Engineer: The target is a cell wall-binding protein from Pseudomonadaceae: MYKYSRNMLPVVAALALIACSSGPSESDIQALLEAQVTQTNSMLKGMVGSDMASDMQAKIHEVTLHGCDEIRDATYRCDVEVDLSMPMAGRTTTRSSMTLTQTEAGWAATR

The starting minibinder is: SARIQRILNDTEDMKKALQQDETINSFVKIIAAYKLIYLVKKLIKDPETTPDQLKAAKKLLAKLKKFKDELYAKAARQQ

Predicted complex (target, then binder):
Amino acid sequence: MYKYSRNMLPVVAALALIACSSGPSESDIQALLEAQVTQTNSMLKGMVGSDMASDMQAKIHEVTLHGCDEIRDATYRCDVEVDLSMPMAGRTTTRSSMTLTQTEAGWAATR
Amino acid sequence: SARIQRILNDTEDMKKALQQDETINSFVKIIAAYKLIYLVKKLIKDPETTPDQLKAAKKLLAKLKKFKDELYAKAARQQ
Repeated sequence: MYKYSRNMLPVVAALALIACSSGPSESDIQALLEAQVTQTNSMLKGMVGSDMASDMQAKIHEVTLHGCDEIRDATYRCDVEVDLSMPMAGRTTTRSSMTLTQTEAGWAATR
Repeated sequence: SARIQRILNDTEDMKKALQQDETINSFVKIIAAYKLIYLVKKLIKDPETTPDQLKAAKKLLAKLKKFKDELYAKAARQQ
């Protein structure tokens, strides 16, 4: 019985592993990008009306996260690759860094 | 045409906002830049576009293409 109680020490080590994964996930980044694309579509609809705006939709096909580094409190610089299609540009893959800050409302893109 | 002029003005305002707002990530700025380019190309072909508005639209299109190129250059430097 004491052997199983002492084996709960690996549970404490598992908590340390959770702390090491505190940055944004690939799904967090994809959700943020999709929300921002949707917001730009809505702003265009307000500028020009629905008929013209509907031809300007972008699609995010895949987001690949190559890693993040915490650069300051709750703020991470992440190496992100995005496969997307856009009007007139077709389907392309672009890789760059994003800076992401954890806020009360979720992850936000920052400087 | 008042409609065309409003859209030209709003497009230039959005370009400026994208340039100045560092909280908007590079991927979203690139997507927005392509959308604005597509929009201005449509205005150039719109029958309501006056000769003066056509001139303004072509100038704005050149600015947007330059802005898009600068965004890609910035993204490449950040890899």

Analyst: All structures and outcomes here are computed, not measured, with each effect drawn from comparing predicted interfaces.

Engineer: What does Y34F+Y72S do to the binder?

Analyst: Predicted affinity falls, so the starting design remains the parent. F34 still meets target M86 and A89, but S72 gives up the tyrosine's contact with target T94. That loss may be responsible, though neither substitution is isolated.

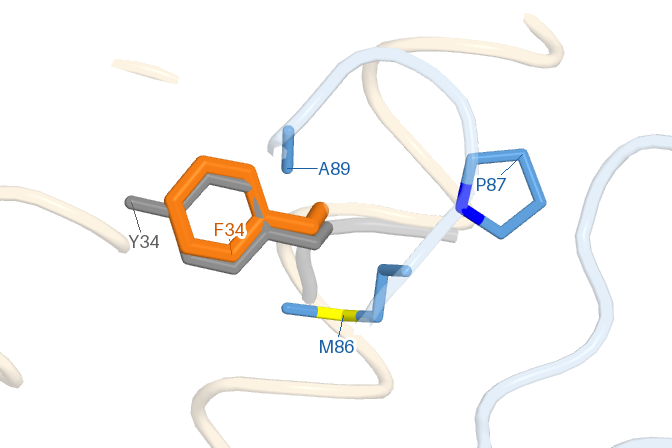
Y34F near target M86, P87 and A89, with the old side chain gray, the new one orange and target residues blue. The close-ups each come from a single predicted structure, whose polar contacts are dashed; a bond that most other predictions lack is treated as absent in the text.

Engineer: What about F27W+I30Q?

Analyst: The modelled interaction gets weaker. Binder F27 lies against target L33, V80, V82, T94, S96 and M98, whereas tryptophan keeps only V82. Q30 also loses isoleucine's contact with target M86. Either a poorly fitting ring or added polarity could hurt on this largely nonpolar surface.

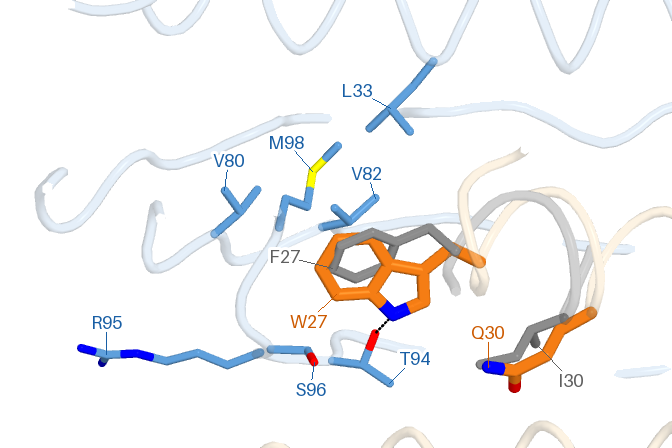
F27W+I30Q with target L33, V80, V82, T94, S96 and M98.

Engineer: And A75N+Q79E?

Analyst: Predicted affinity is about the same, and the parent stays. N75 hydrogen-bonds to target T94 as well as S96, while E79 loses glutamine's hold on target R95. The gain and loss may cancel.

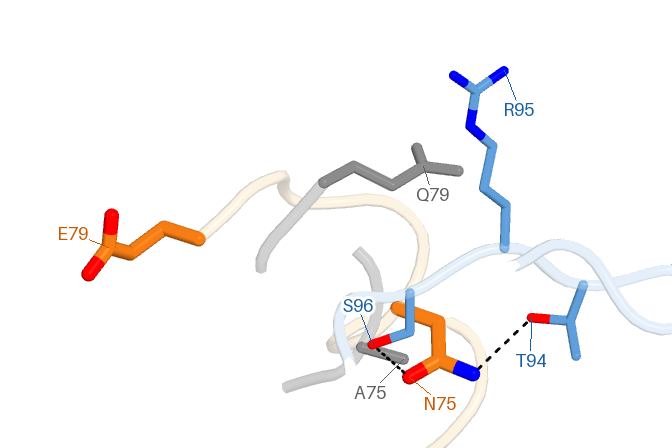
A75N+Q79E beside target T94, R95 and S96.

Engineer: How does E22H+V28L fare?

Analyst: It is predicted to diminish binding. L28 adds contact with target T40, but H22 only grazes target R111, where glutamate forms a salt bridge. Losing that charge pair is one plausible cause.

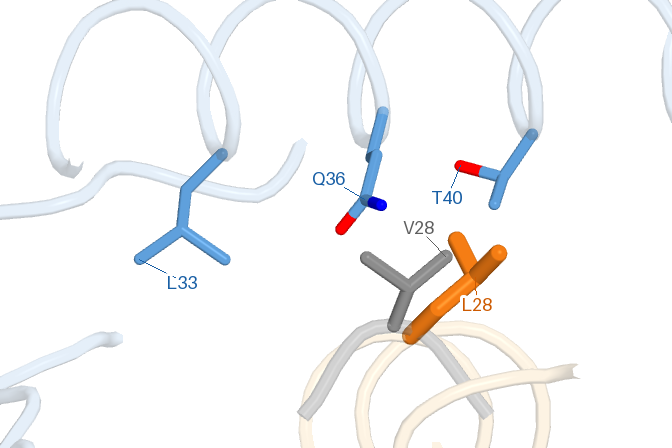
V28L near target L33, Q36 and T40.

Engineer: What happens with K42I?

Analyst: The predicted effect is neutral. Isoleucine reaches target M52, where lysine has no lasting contact, but binder Y38 loses target D55. It is not kept.

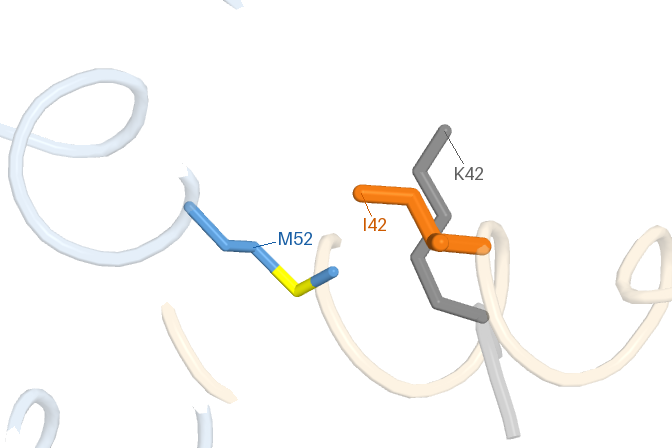
K42I beside target M52.

Engineer: And the trial of F27Y+V28M?

Analyst: Predicted affinity is lower. The binder cannot be placed reliably on the target, so contacts offer no explanation.

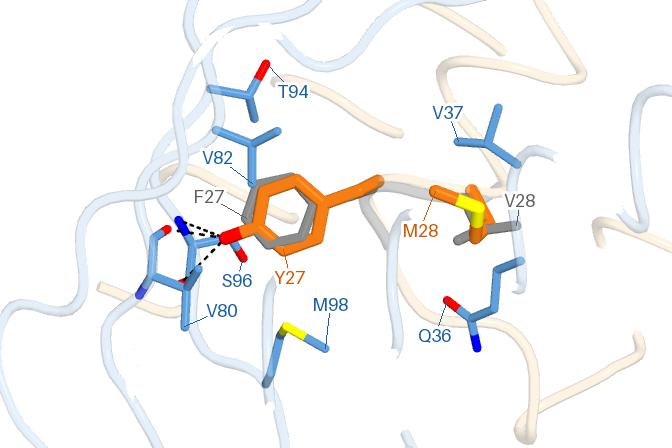
F27Y+V28M with target Q36, V37, V80, V82, T94, S96 and M98.

Engineer: What does V28Y do?

Analyst: Predicted affinity hardly moves. Tyrosine keeps valine's contact with target Q36 and extends to Q39 and T40. There seems to be room for a ring but no reward, and the parent is unchanged.

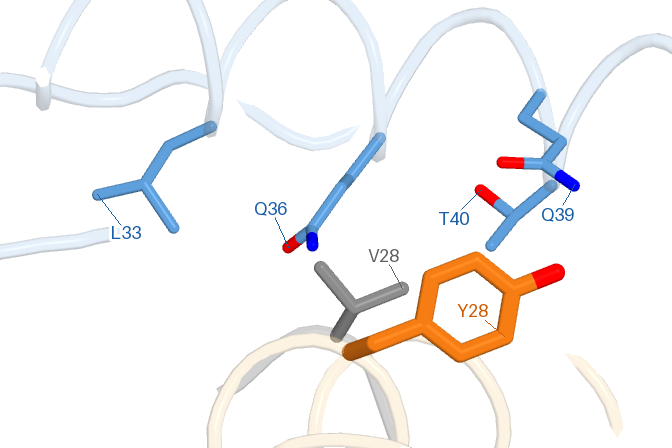
V28Y near target L33, Q36, Q39 and T40.

Engineer: How about Y38F+A75H?

Analyst: The predicted effect is negative. Lacking the hydroxyl, F38 retains target M56 and M88 but loses D55 and P87. H75 touches target S96 without alanine's backbone hydrogen bond. Either loss could matter.

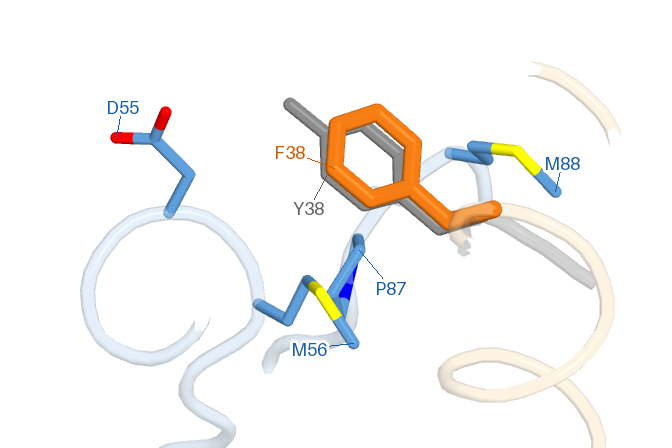
Y38F among target D55, M56, P87 and M88.

Engineer: What about I31A?

Analyst: Predicted affinity rises, and this becomes the parent. Alanine keeps target M86 and lets go of L84, while binder F27 loses target V80, V82 and M98. In exchange, binder M14 reaches target T40 and L44, and binder T23 gains a backbone hydrogen bond to target Q36. The smaller side chain may let the binder settle differently against the target helix.

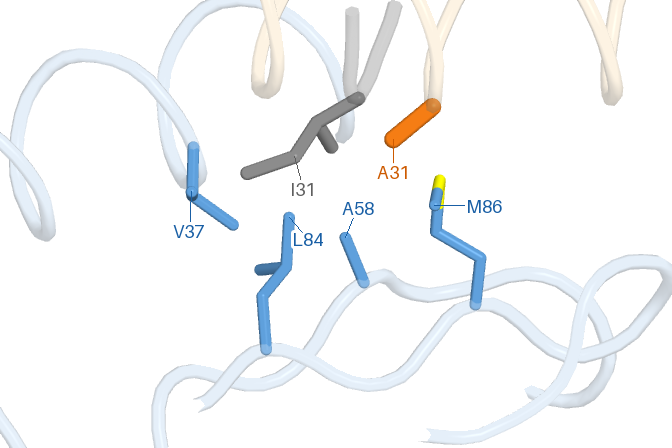
I31A near target V37, A58, L84 and M86.

Engineer: And K35Q on that parent?

Analyst: The modelled interaction gets much stronger, so K35Q is carried forward. Like lysine, glutamine touches target L44 and hydrogen-bonds to target N41 and the M56 backbone, but it trades target Q57 for P87. Binder I7, I37 and Y38 gain target V48, M88 and D55, respectively. A neutral amide probably satisfies the same polar partners without the cost of burying a charge.

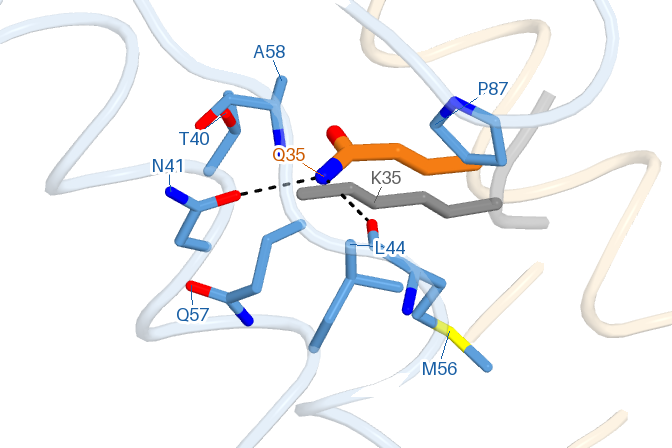
K35Q among target N41, L44, M56, Q57 and P87.

Engineer: What comes of S26V+F27A?

Analyst: The pair is predicted to boost binding and joins the parent. V26 only brushes target S96, and A27 meets target V82 and T94, where the ring meets T94 and S96. Nearby, binder N25 gains target M98 and a hydrogen bond to S96, and binder T23 reaches target T110. Removing bulk may bring this loop closer, but neither substitution can take sole credit.

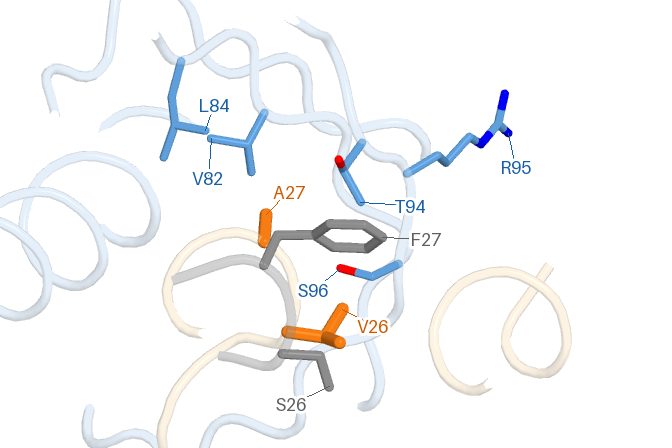
S26V+F27A near target V82, L84, T94, R95 and S96.

Engineer: How does L39P fare?

Analyst: Predicted affinity falls. Proline retains leucine's contacts with target V48, M52 and M56 and adds M47, yet binder I7, M14 and Y34 lose target V48, L44 and M88, respectively. Proline cannot donate a backbone hydrogen bond and probably distorts the binder's second helix.

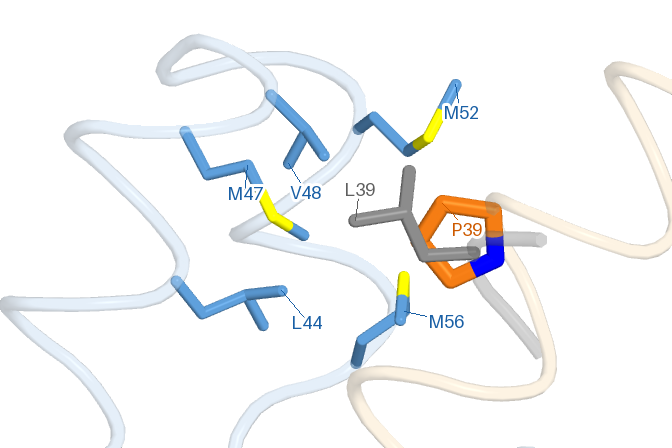
L39P among target L44, M47, V48, M52 and M56.

Engineer: And A27V+A32T?

Analyst: The modelled interaction holds steady. V27 still meets target V82 and T94, and T32 still meets target T40. The slightly larger side chains seem to fit, but find no new partners and are not kept.

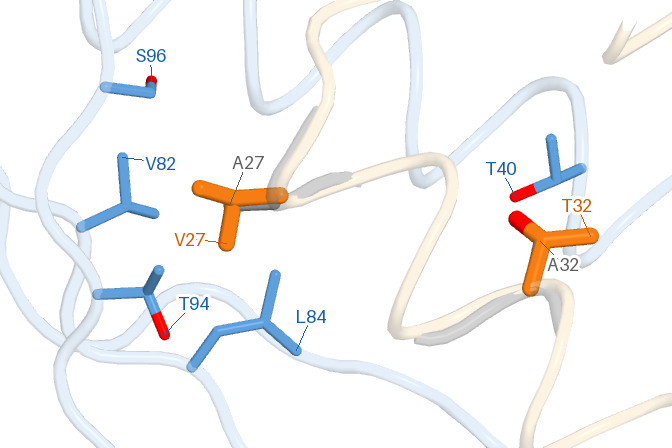
A27V+A32T with target T40, V82, L84, T94 and S96.

Engineer: What does V28L+Y34D do?

Analyst: Predicted affinity is far lower. L28 adds target L33 and L84, but D34 loses target M86 and M88, retaining only A89. Replacing a ring with a charge beside methionines is probably costly. Still, both trials containing V28L fare worse, so leucine may share the blame.

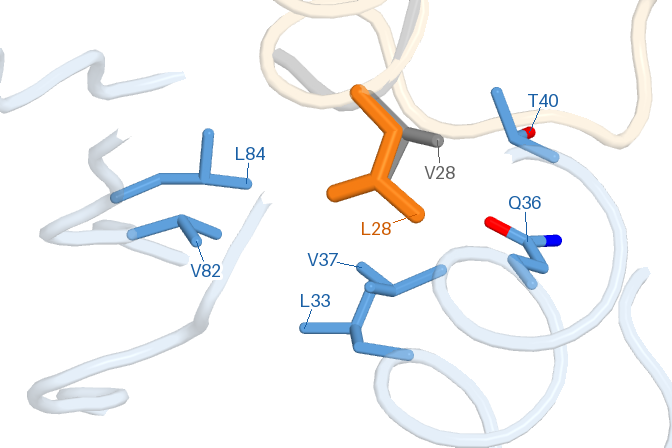
V28L near target L33, Q36, V37, T40, V82 and L84.

Engineer: What about K42W?

Analyst: Predicted affinity is essentially unchanged. In this parent lysine already touches target M52, and tryptophan does the same, while binder Y38 loses target D55. Lysine stays.

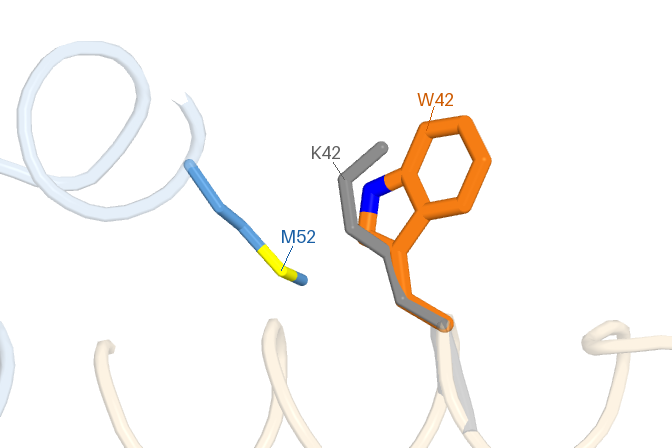
K42W beside target M52.

Engineer: How does M14Y+Q79E turn out?

Analyst: There is little predicted effect, so the parent stands. Y14 hydrogen-bonds to target T40 but loses L44, and E79 touches target R95 without bonding to its backbone. New polar links, including a salt bridge from binder K42 to target D55, may just offset those losses.

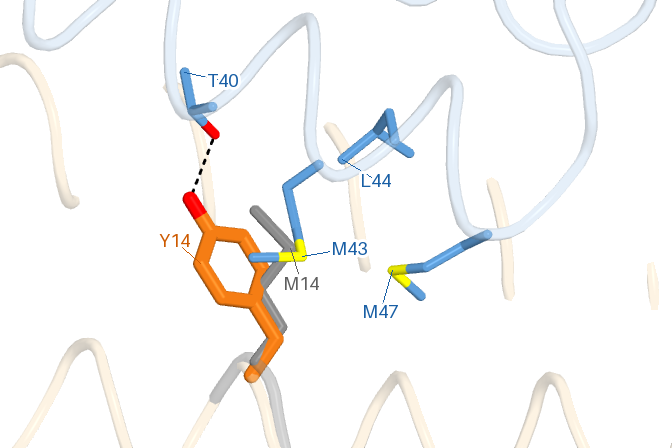
M14Y near target T40, M43, L44 and M47.

Engineer: And T23L?

Analyst: Predicted affinity stays level. Leucine preserves the backbone hydrogen bond to target Q36 and the contacts with A109 and T110. It also reaches target R111, but binder E22 loses its salt bridge there. Threonine is retained.

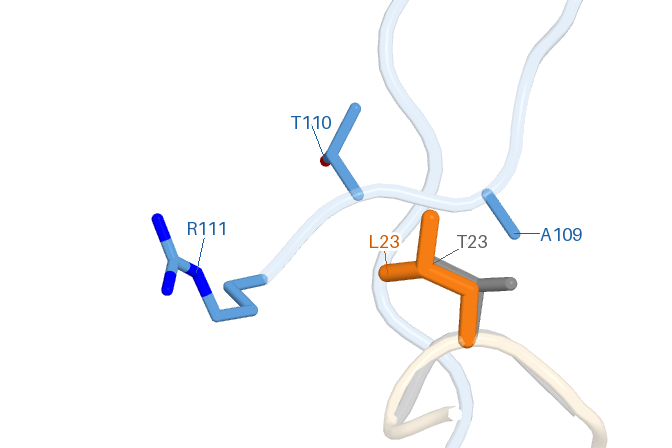
T23L beside target A109, T110 and R111.

Engineer: What happens with N25G?

Analyst: The modelled interaction is about as strong as before, and the parent stays. Glycine keeps the backbone hydrogen bond to target Q36 but loses asparagine's contacts with target L33, M98 and S96. Binder Q78 gains a hydrogen bond to target S97, though the contacts do not fully explain the tolerance.

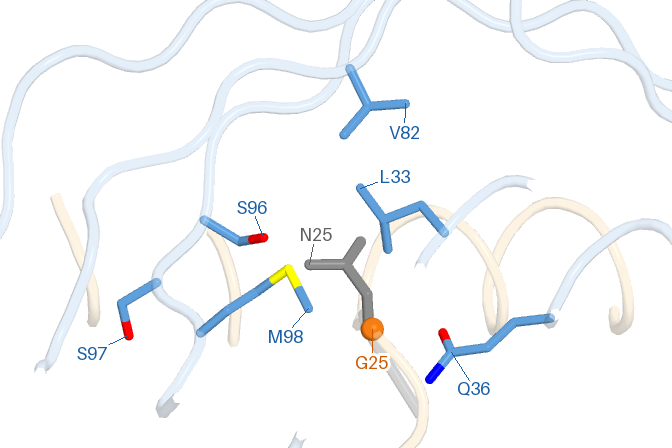
N25G near target L33, Q36, V82, S96, S97 and M98.

Engineer: Which design is best overall?

Analyst: The one carrying S26V+F27A+I31A+K35Q. Its interface is confidently modelled, and its predicted affinity is far higher than the starting design's: SARIQRILNDTEDMKKALQQDETINVAVKIAAAYQLIYLVKKLIKDPETTPDQLKAAKKLLAKLKKFKDELYAKAARQQ

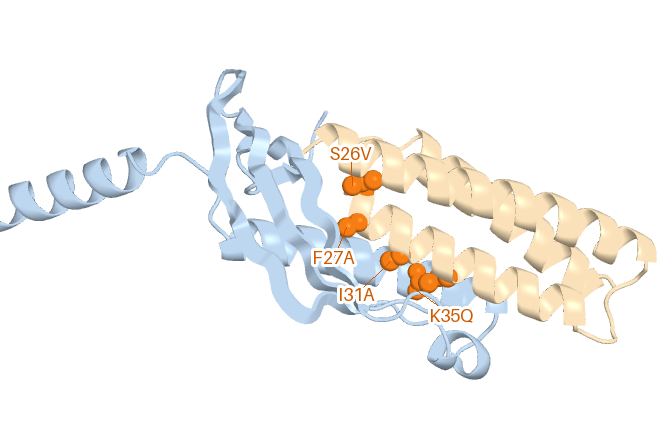
The whole final complex, with the target pale blue, the binder pale orange and side chains that differ from the start as orange spheres.

Engineer: So what does this target want from a binder?

Analyst: The predictions favor a helix laid against its methionine-rich surface. The clearest preferences are for a neutral glutamine at binder position 35, bonding to target N41 and the M56 backbone, and a small alanine at 31, facing target L84 and M86. With valine at 26, alanine or valine suits 27.

Paired substitutions suggest keeping an aromatic ring at 34 and tyrosine at 38 against the target's M86 to A89 loop, and glutamate at 22 opposite target R111. Leucine at 39 covers target V48, M52 and M56. Larger side chains at binder 14, 23 and 42 bring no predicted gain.

The predictions disfavor proline at 39 and, less certainly because the substitutions come in pairs, aspartate at 34, tryptophan or tyrosine at 27, and leucine at 28.